# Reshaping an antibody against a response regulator receiver

The target was a response regulator receiver from Chloroflexaceae: MADSDILLIEDSPSQALNFRLMLERAGYQVQVAPDGLTGWRTARTQLPRMILLDIDLPALDGFQVLSRLKRDQQTRNIPVVMLTHRDRIDSVQRALDLGANDYLFKDDVPYELLNVVSQILALSGQE

The starting antibody Fv, with VH and VL each numbered sequentially: VH: QVQLVQSGAEVKKPGSSVKVSCKTSGGDINLFAINWVRQAPGQGPEWMGRVNFAAGRTNYAQKFQGRITITADKSTSTAYMELSSLTSEDTAIYYCARSPAFSFISPLDYWGQGTLVTVSS VL: QSVLTQPPSASGTPGQRVTISCSGSSSNIGSLYVNWYQHLPGTAPKLLMSSNDKRPSGVPARFSGSKSGTSASLAISGLRSEDEADYYCASWELNKRSWVFGGGTKLTVL

Predicted complex (target, then binder):
């Protein structure tokens, strides 16, 4: 049994709060990890239904987190949506090649976050 | 064997609506989405939007937002595209095409035969 | 613009090698993959090439694809009369979250 619907891996406290509130208002249970190492460990222990992953994490960057998640037998089937700034558009192919299931530019979050999340979780529920 | 079969050609007047159907067979429909792509005479193909069967969730190209409705009926394995407020610029062949439900960047692997929609006054 | 650019026509004789170019931008081909579709008159369009250079099952090895920067190319070696068709490149456009296509190339086999 998953302890949360969504694991949000985001090092900005204000962005994490904003995204979490949007998701919680839509009825999702959200857990926040403030860095990549904590995020990876939390994903392995909590087995969330999906992960929102900021690629611009300090120390262990989001690509390293994504690679670990997709190589680990316990977590590789958990859908991952990469969050990035639009000025990092050249990094999206690398994320998708490493196994990310979708991407969102952070300035699109107000318009697209809930649509992307509901599509991912509906497919996860279908198995 | 995957097959997409579309409804027949339509002739419409400006200001009216058209609804094109796309019946799918083969595979577990919950794993897939149906995309709609049109091609007007002398133009390249133009993606209009998609719907997944599992949740009925849609994504529309911005150009068609407000005029397009795409739906899916699991019980008949059929997707529909309705385009309203037609003008002569909407004259085109309309195709449905399949992709994986949660992977928007995967190619359109199987296509329908196309439905000609002619809008004339 | 995010519209992909292809030459409107190409031609060759049986046995020749022909190429069809496709030019895009950093937010589509430059950042993601290109796919190719073949459209034979009177039939449904067919996925010919995915992920720049991957041939789907049933596509002959004489079809090949490549990508460099914001441009892509489809090559047909050993040209045959059944290759006479329209060819379209396509890529996902990251800024609009939509597919974009080339205008198509009509290939004539002489």

None of these binders was made or tested, and every structure and binding effect described here is a prediction.

## The CDR3 loops

In round 1, the complex bearing VL Leu94→Tyr was predicted to be far looser than the starting one. The leucine, in CDR-L3, had nestled among target Ile89, Val92, Tyr103 and Phe105, while its backbone hydrogen-bonded to that same Tyr103. With tyrosine, the antibody could not be placed reliably, perhaps because a rigid, polar-tipped ring fitted this hydrophobic patch poorly. The starting sequence remained the working design, on which further changes were tried until one improved on it.

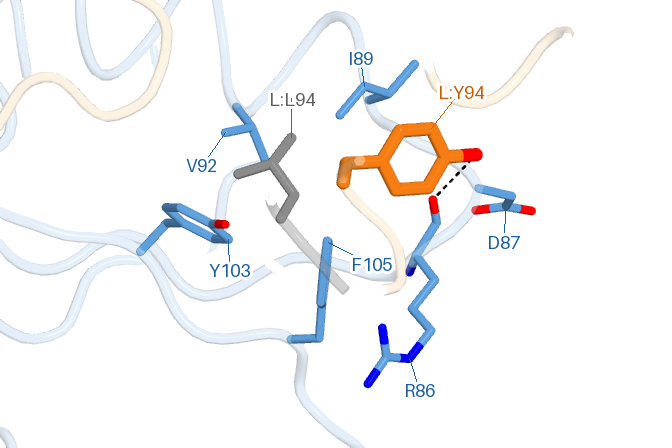
VL Leu94→Tyr near target Ile89, Val92, Tyr103 and Phe105, with the old side chain gray, the new one orange and target residues blue. Only one of the repeated predictions is pictured each time, with dashes for its possible hydrogen bonds; the discussion ignores those that don't recur across predictions.

By the model's reckoning, round 2's VH Ala101→Pro variant was a stronger binder than the working design, and the change was kept. Both residues rested against target Leu123 from CDR-H3. Proline offers more nonpolar surface and restricts the backbone, so it may have filled out that contact or steadied the loop.

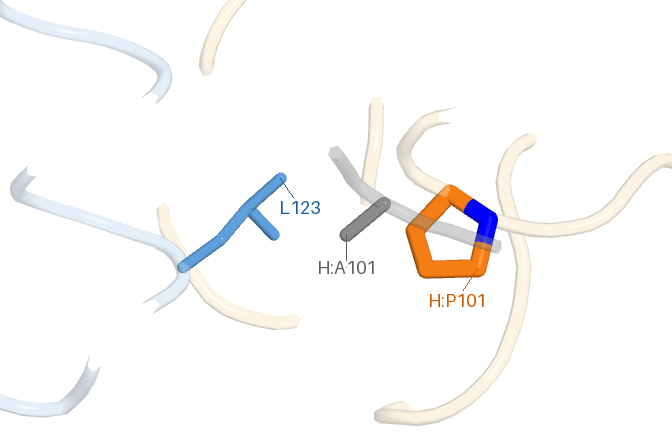
VH Ala101→Pro beside target Leu123.

Round 3's change, VH Phe104→Ile, sharply weakened predicted affinity and was dropped. This CDR-H3 ring had lain across target Leu96, Asp102 and Tyr103, and the variant had no dependable binding arrangement. Isoleucine is also hydrophobic, but smaller and branched, and it apparently could not replace the ring in the loop as it then stood.

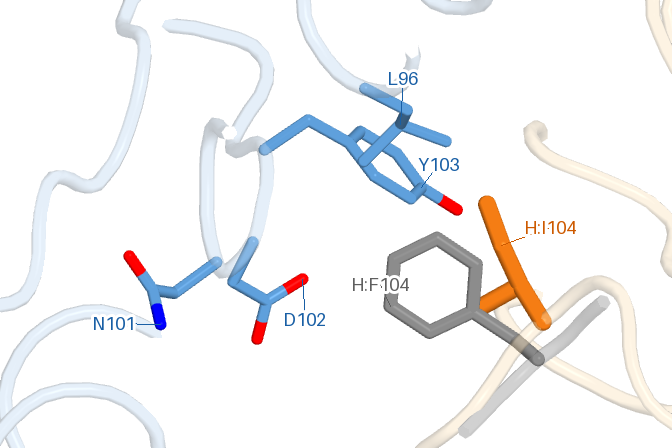
VH Phe104→Ile, laid onto the earlier design's pose, near target Leu96, Asn101, Asp102 and Tyr103.

## CDR-L1 and CDR-H2

As a result of VL Ser31→Arg/VL Leu32→Val in round 4, much of the computed affinity was lost. Both CDR-L1 residues had been marginal, the serine skimming target Ile89, Asp90 and Gln93 and the leucine brushing target Leu96. The model could not settle on a placement for the variant. Such light contacts did not explain so large a loss, and neither change could be singled out.

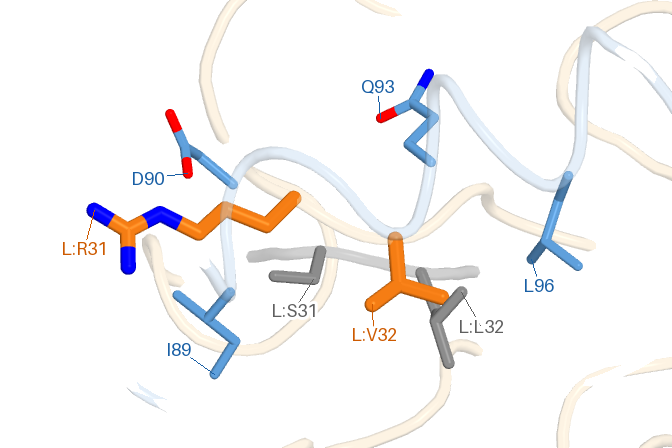
VL Ser31→Arg/VL Leu32→Val near target Ile89, Asp90, Gln93 and Leu96.

Round 5's complex, bearing VH Asn59→Tyr/VL Leu32→Asp, was expected to be much looser than the working design's. The CDR-H2 asparagine had hydrogen-bonded to target Gln119, and the leucine had grazed target Leu96. Replacing a bonded amide with a bulky ring could have hurt, as could putting a charge near a nonpolar side chain, but no trustworthy structure emerged to decide between them.

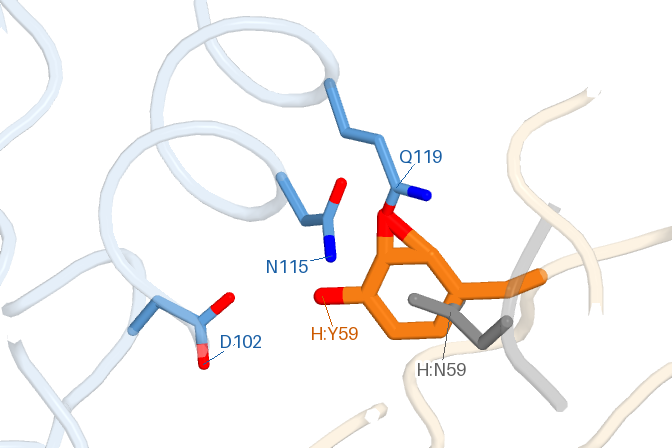
VH Asn59→Tyr near target Asp102, Asn115 and Gln119.

## Around the target's strands

The model rated round 6's VH Ser103→Ile variant a weaker binder than the working design. Neither residue made lasting contact with the target, so the contacts offered no explanation. An effect on the shape of CDR-H3 was one possibility.

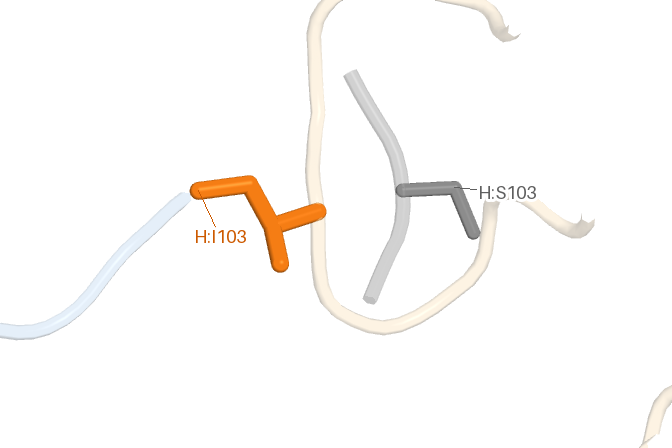
VH Ser103→Ile, with no target residue close enough to be drawn.

In round 7, VL Arg97→Pro greatly reduced predicted affinity. The CDR-L3 arginine had formed a salt bridge with target Asp102 and a hydrogen bond to the backbone of target Tyr103. Proline has neither a charge nor a hydrogen-bond donor, and it may also have bent the loop, although the variant's position on the target was too uncertain to tell.

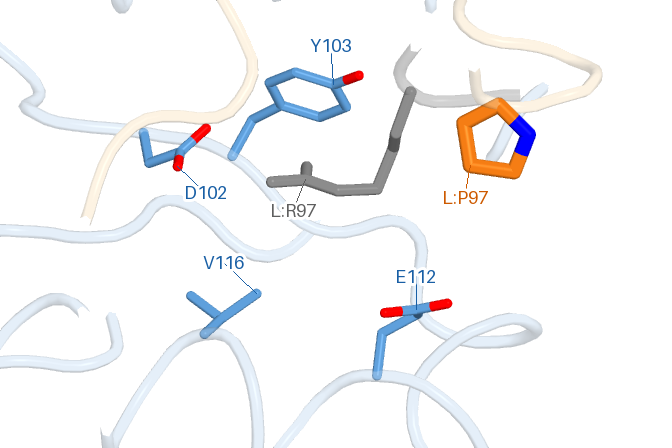
VL Arg97→Pro near target Asp102, Tyr103, Glu112 and Val116.

With VH Thr58→Tyr/VL Leu94→Met in round 8, modelled affinity was lost. The CDR-H2 threonine had only just reached target Asn115, whereas the leucine had occupied the target's Ile89, Val92, Tyr103 and Phe105 patch. That made the more flexible methionine a plausible suspect, but with paired changes and no reliable structure, the cause stayed open.

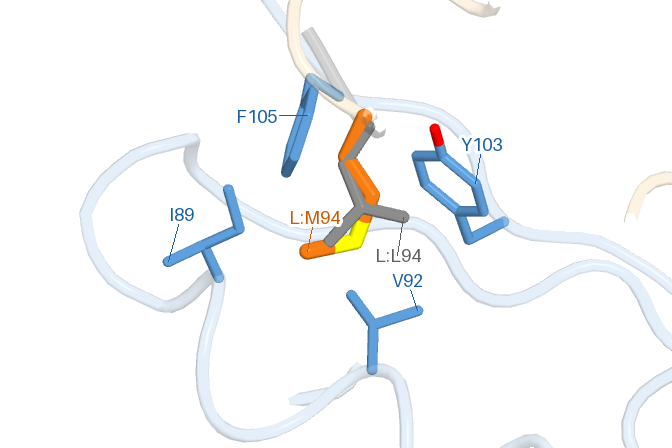
VL Leu94→Met among target Ile89, Val92, Tyr103 and Phe105.

The complex bearing VL Leu94→Val, in round 9, was predicted to be looser than the working design's. Valine kept leucine's hydrophobic partners and its backbone hydrogen bond to target Tyr103, but VH Phe104 lost its contact with that tyrosine. The shorter side chain may have filled the patch less well and shifted the packing nearby.

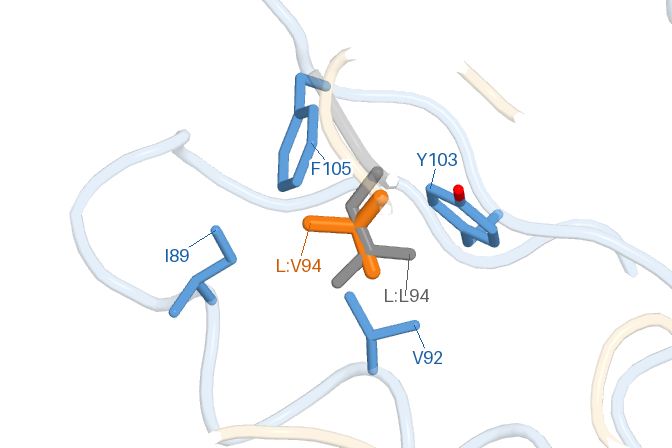
VL Leu94→Val among target Ile89, Val92, Tyr103 and Phe105.

By the model's estimate, round 10's VH Phe102→Arg variant was a far weaker binder. The CDR-H3 phenylalanine had leaned on Gln119, Ile120 and Leu123 of a target helix, and the arginine variant found no convincing fit. A long, positively charged side chain was probably costly to bury against this largely nonpolar surface. The working design still carried only VH Ala101→Pro.

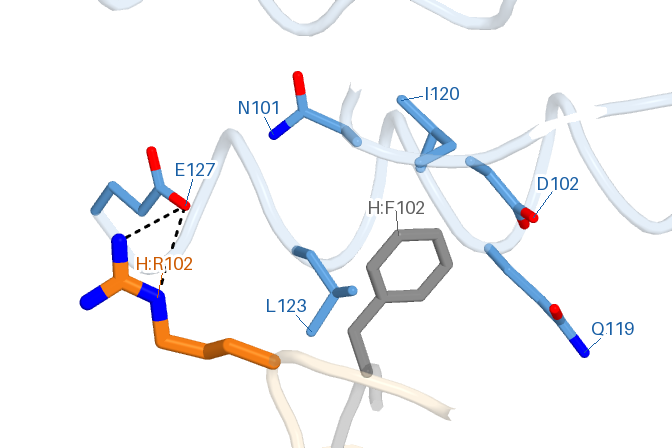
VH Phe102→Arg near target Asn101, Asp102, Gln119, Ile120 and Leu123.

## CDR-H2 and target Gln119

Round 11's change, VH Arg57→Ala, improved predicted affinity and joined the working design. Arginine had pressed against target Gln119, which alanine scarcely reached, but the neighboring VH Thr58 gained a backbone hydrogen bond to that glutamine. Trimming the long side chain may have let the loop's backbone settle against the helix.

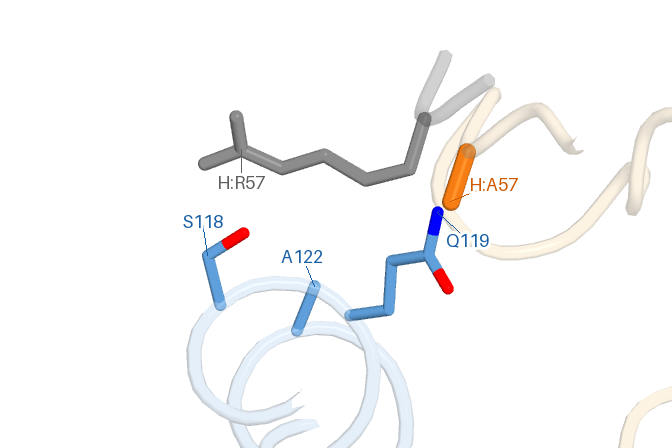
VH Arg57→Ala beside target Ser118, Gln119 and Ala122.

After VH Asn59→Gly in round 12, computed affinity was about the same, and the asparagine stayed. Its hydrogen bond to target Gln119 gave way to a glancing contact from glycine, suggesting that this bond contributed little overall. An exposed hydrogen bond often just replaces one made with water.

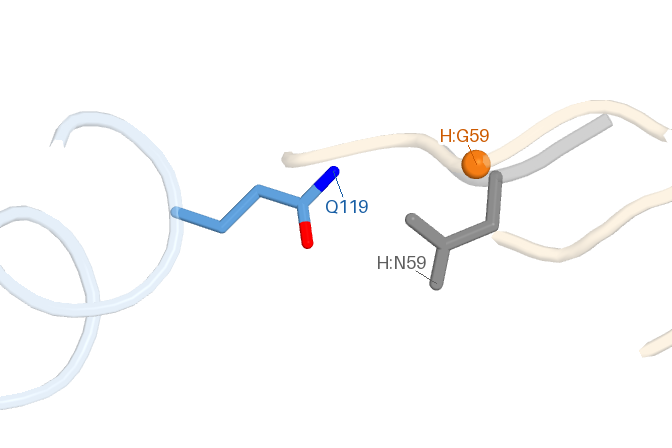
VH Asn59→Gly beside target Gln119.

## The edges of the interface

In round 13, the complex bearing VL Asn95→Ser was modelled as looser than the working design's. The CDR-L3 asparagine had hydrogen-bonded to Arg86 in a target loop, and serine made a backbone bond to it instead. Elsewhere, VL Leu32 and VL Tyr33 stopped packing against target Gln93, VH Thr58 switched its backbone bond from target Gln119 to target Asn115, and VL Arg97 gained packing against target Tyr103. The antibody seemed to have shifted at a net cost.

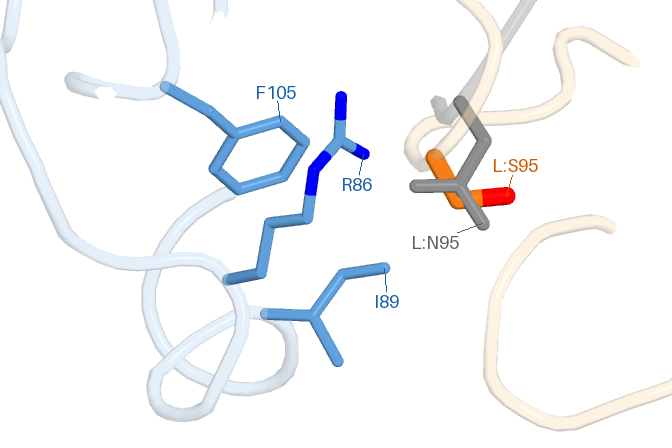
VL Asn95→Ser near target Arg86, Ile89 and Phe105.

The model judged round 14's VH Ala55→Gly/VL Ser31→Arg variant a much weaker binder. In CDR-H2, alanine had sat against target Ala122, while glycine merely brushed target Gln126. In CDR-L1, serine's hydrogen bond to the backbone of target Ile89 was replaced by arginine lying against target Ile89 and Asp90. Hydrogen bonds from VH Asn59 to target Gln119 and from VL Tyr33 to target Asp97 disappeared, as did VL Leu94's contact with target Phe105. The same arginine had featured in round 4, but was never tried alone.

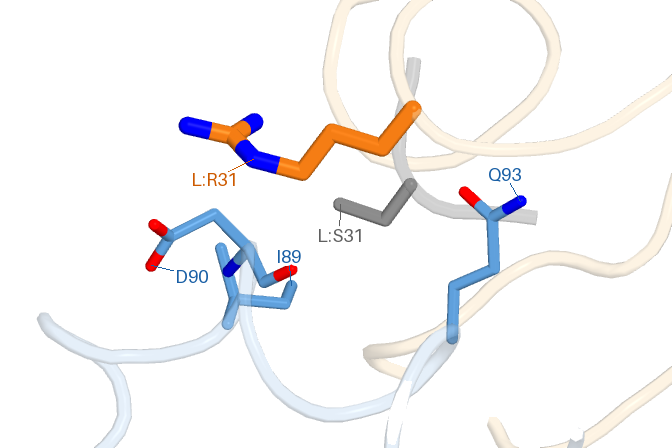
VL Ser31→Arg near target Ile89, Asp90 and Gln93.

## Around target Asp102

In round 15, VH Phe102→Asn/VH Phe104→Ile improved predicted affinity, and both changes were kept. VH Phe102 had packed against target Ile120 and Leu123, whereas asparagine hydrogen-bonded to target Asp102 and the backbone of target Asn101. VH Ile104 retained the old ring's contacts with target Leu96, Asp102 and Tyr103.

That isoleucine had fared very badly in round 3, so its effect depended on context. The new hydrogen bonds may have held CDR-H3 where a smaller side chain sufficed. However, the asparagine was never tried alone, and VH Arg57→Ala had also arrived in between.

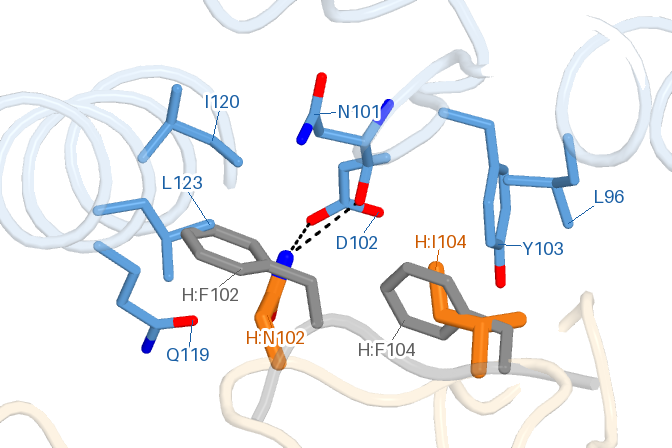
VH Phe102→Asn/VH Phe104→Ile near target Leu96, Asn101, Asp102, Tyr103, Ile120 and Leu123.

As a result of VL Ser31→Asn/VL Arg97→Gly in round 16, predicted affinity fell, and the pair was dropped. Arginine's salt bridge to target Asp102, hydrogen bond to the target Tyr103 backbone and packing against target Glu112 gave way to glycine's faint contact with target Gln119. The antibody sat differently, with VL position 31 skimming target Tyr111, Glu112 and Asn115 instead of Ile89, Asp90 and Gln93. Loss of an arginine anchor would agree with round 7, though the two changes were not separated.

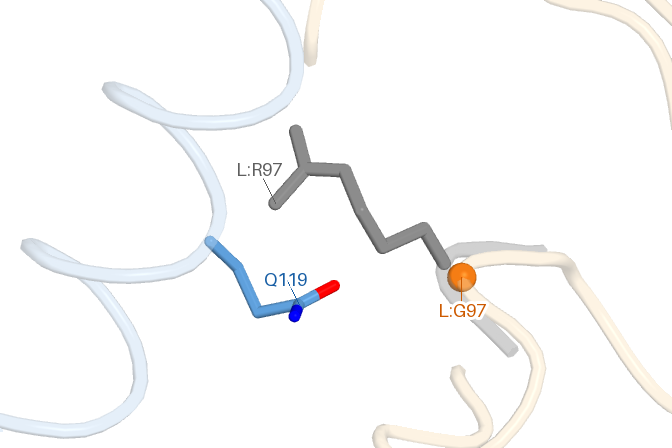
VL Arg97→Gly near target Gln119, with the old binder laid onto the new pose.

## The whole interface

The best design carried VH Arg57→Ala/VH Ala101→Pro/VH Phe102→Asn/VH Phe104→Ile. It was predicted to bind far better than the start, with moderate confidence in its modelled interface.

Its sequence: VH: QVQLVQSGAEVKKPGSSVKVSCKTSGGDINLFAINWVRQAPGQGPEWMGRVNFAAGATNYAQKFQGRITITADKSTSTAYMELSSLTSEDTAIYYCARSPPNSIISPLDYWGQGTLVTVSS VL: QSVLTQPPSASGTPGQRVTISCSGSSSNIGSLYVNWYQHLPGTAPKLLMSSNDKRPSGVPARFSGSKSGTSASLAISGLRSEDEADYYCASWELNKRSWVFGGGTKLTVL

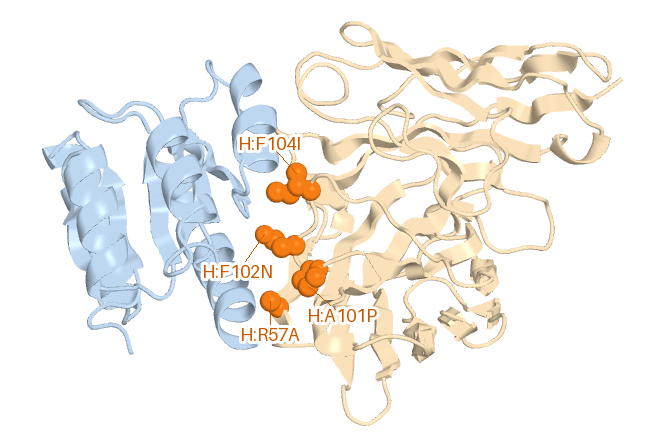
The final complex, with the target pale blue, the binder pale orange and the side chains that differ from the start as orange spheres.

The predictions favored a binder that gripped the target's Asp102 and Tyr103 strand with both CDR3 loops. On VL, that meant leucine at 94 in the hydrophobic patch, a positively charged arginine at 97 against target Asp102, and asparagine at 95 for target Arg86. VL Trp92 bonded to target Tyr103, and VL Tyr33 to target Gln93 and Asp97, though neither was varied.

On VH, they favored proline at 101 against target Leu123, a hydrogen-bonding asparagine at 102 together with a hydrophobic isoleucine at 104, and a small side chain at 57 beside target Gln119. They argued against tyrosine or valine at VL 94, serine at VL 95, losing the arginine at VL 97, arginine at VH 102 and isoleucine at VH 103. Isoleucine at VH 104 without its accompanying changes was also disfavored, as was every paired change involving VL 31 or 32.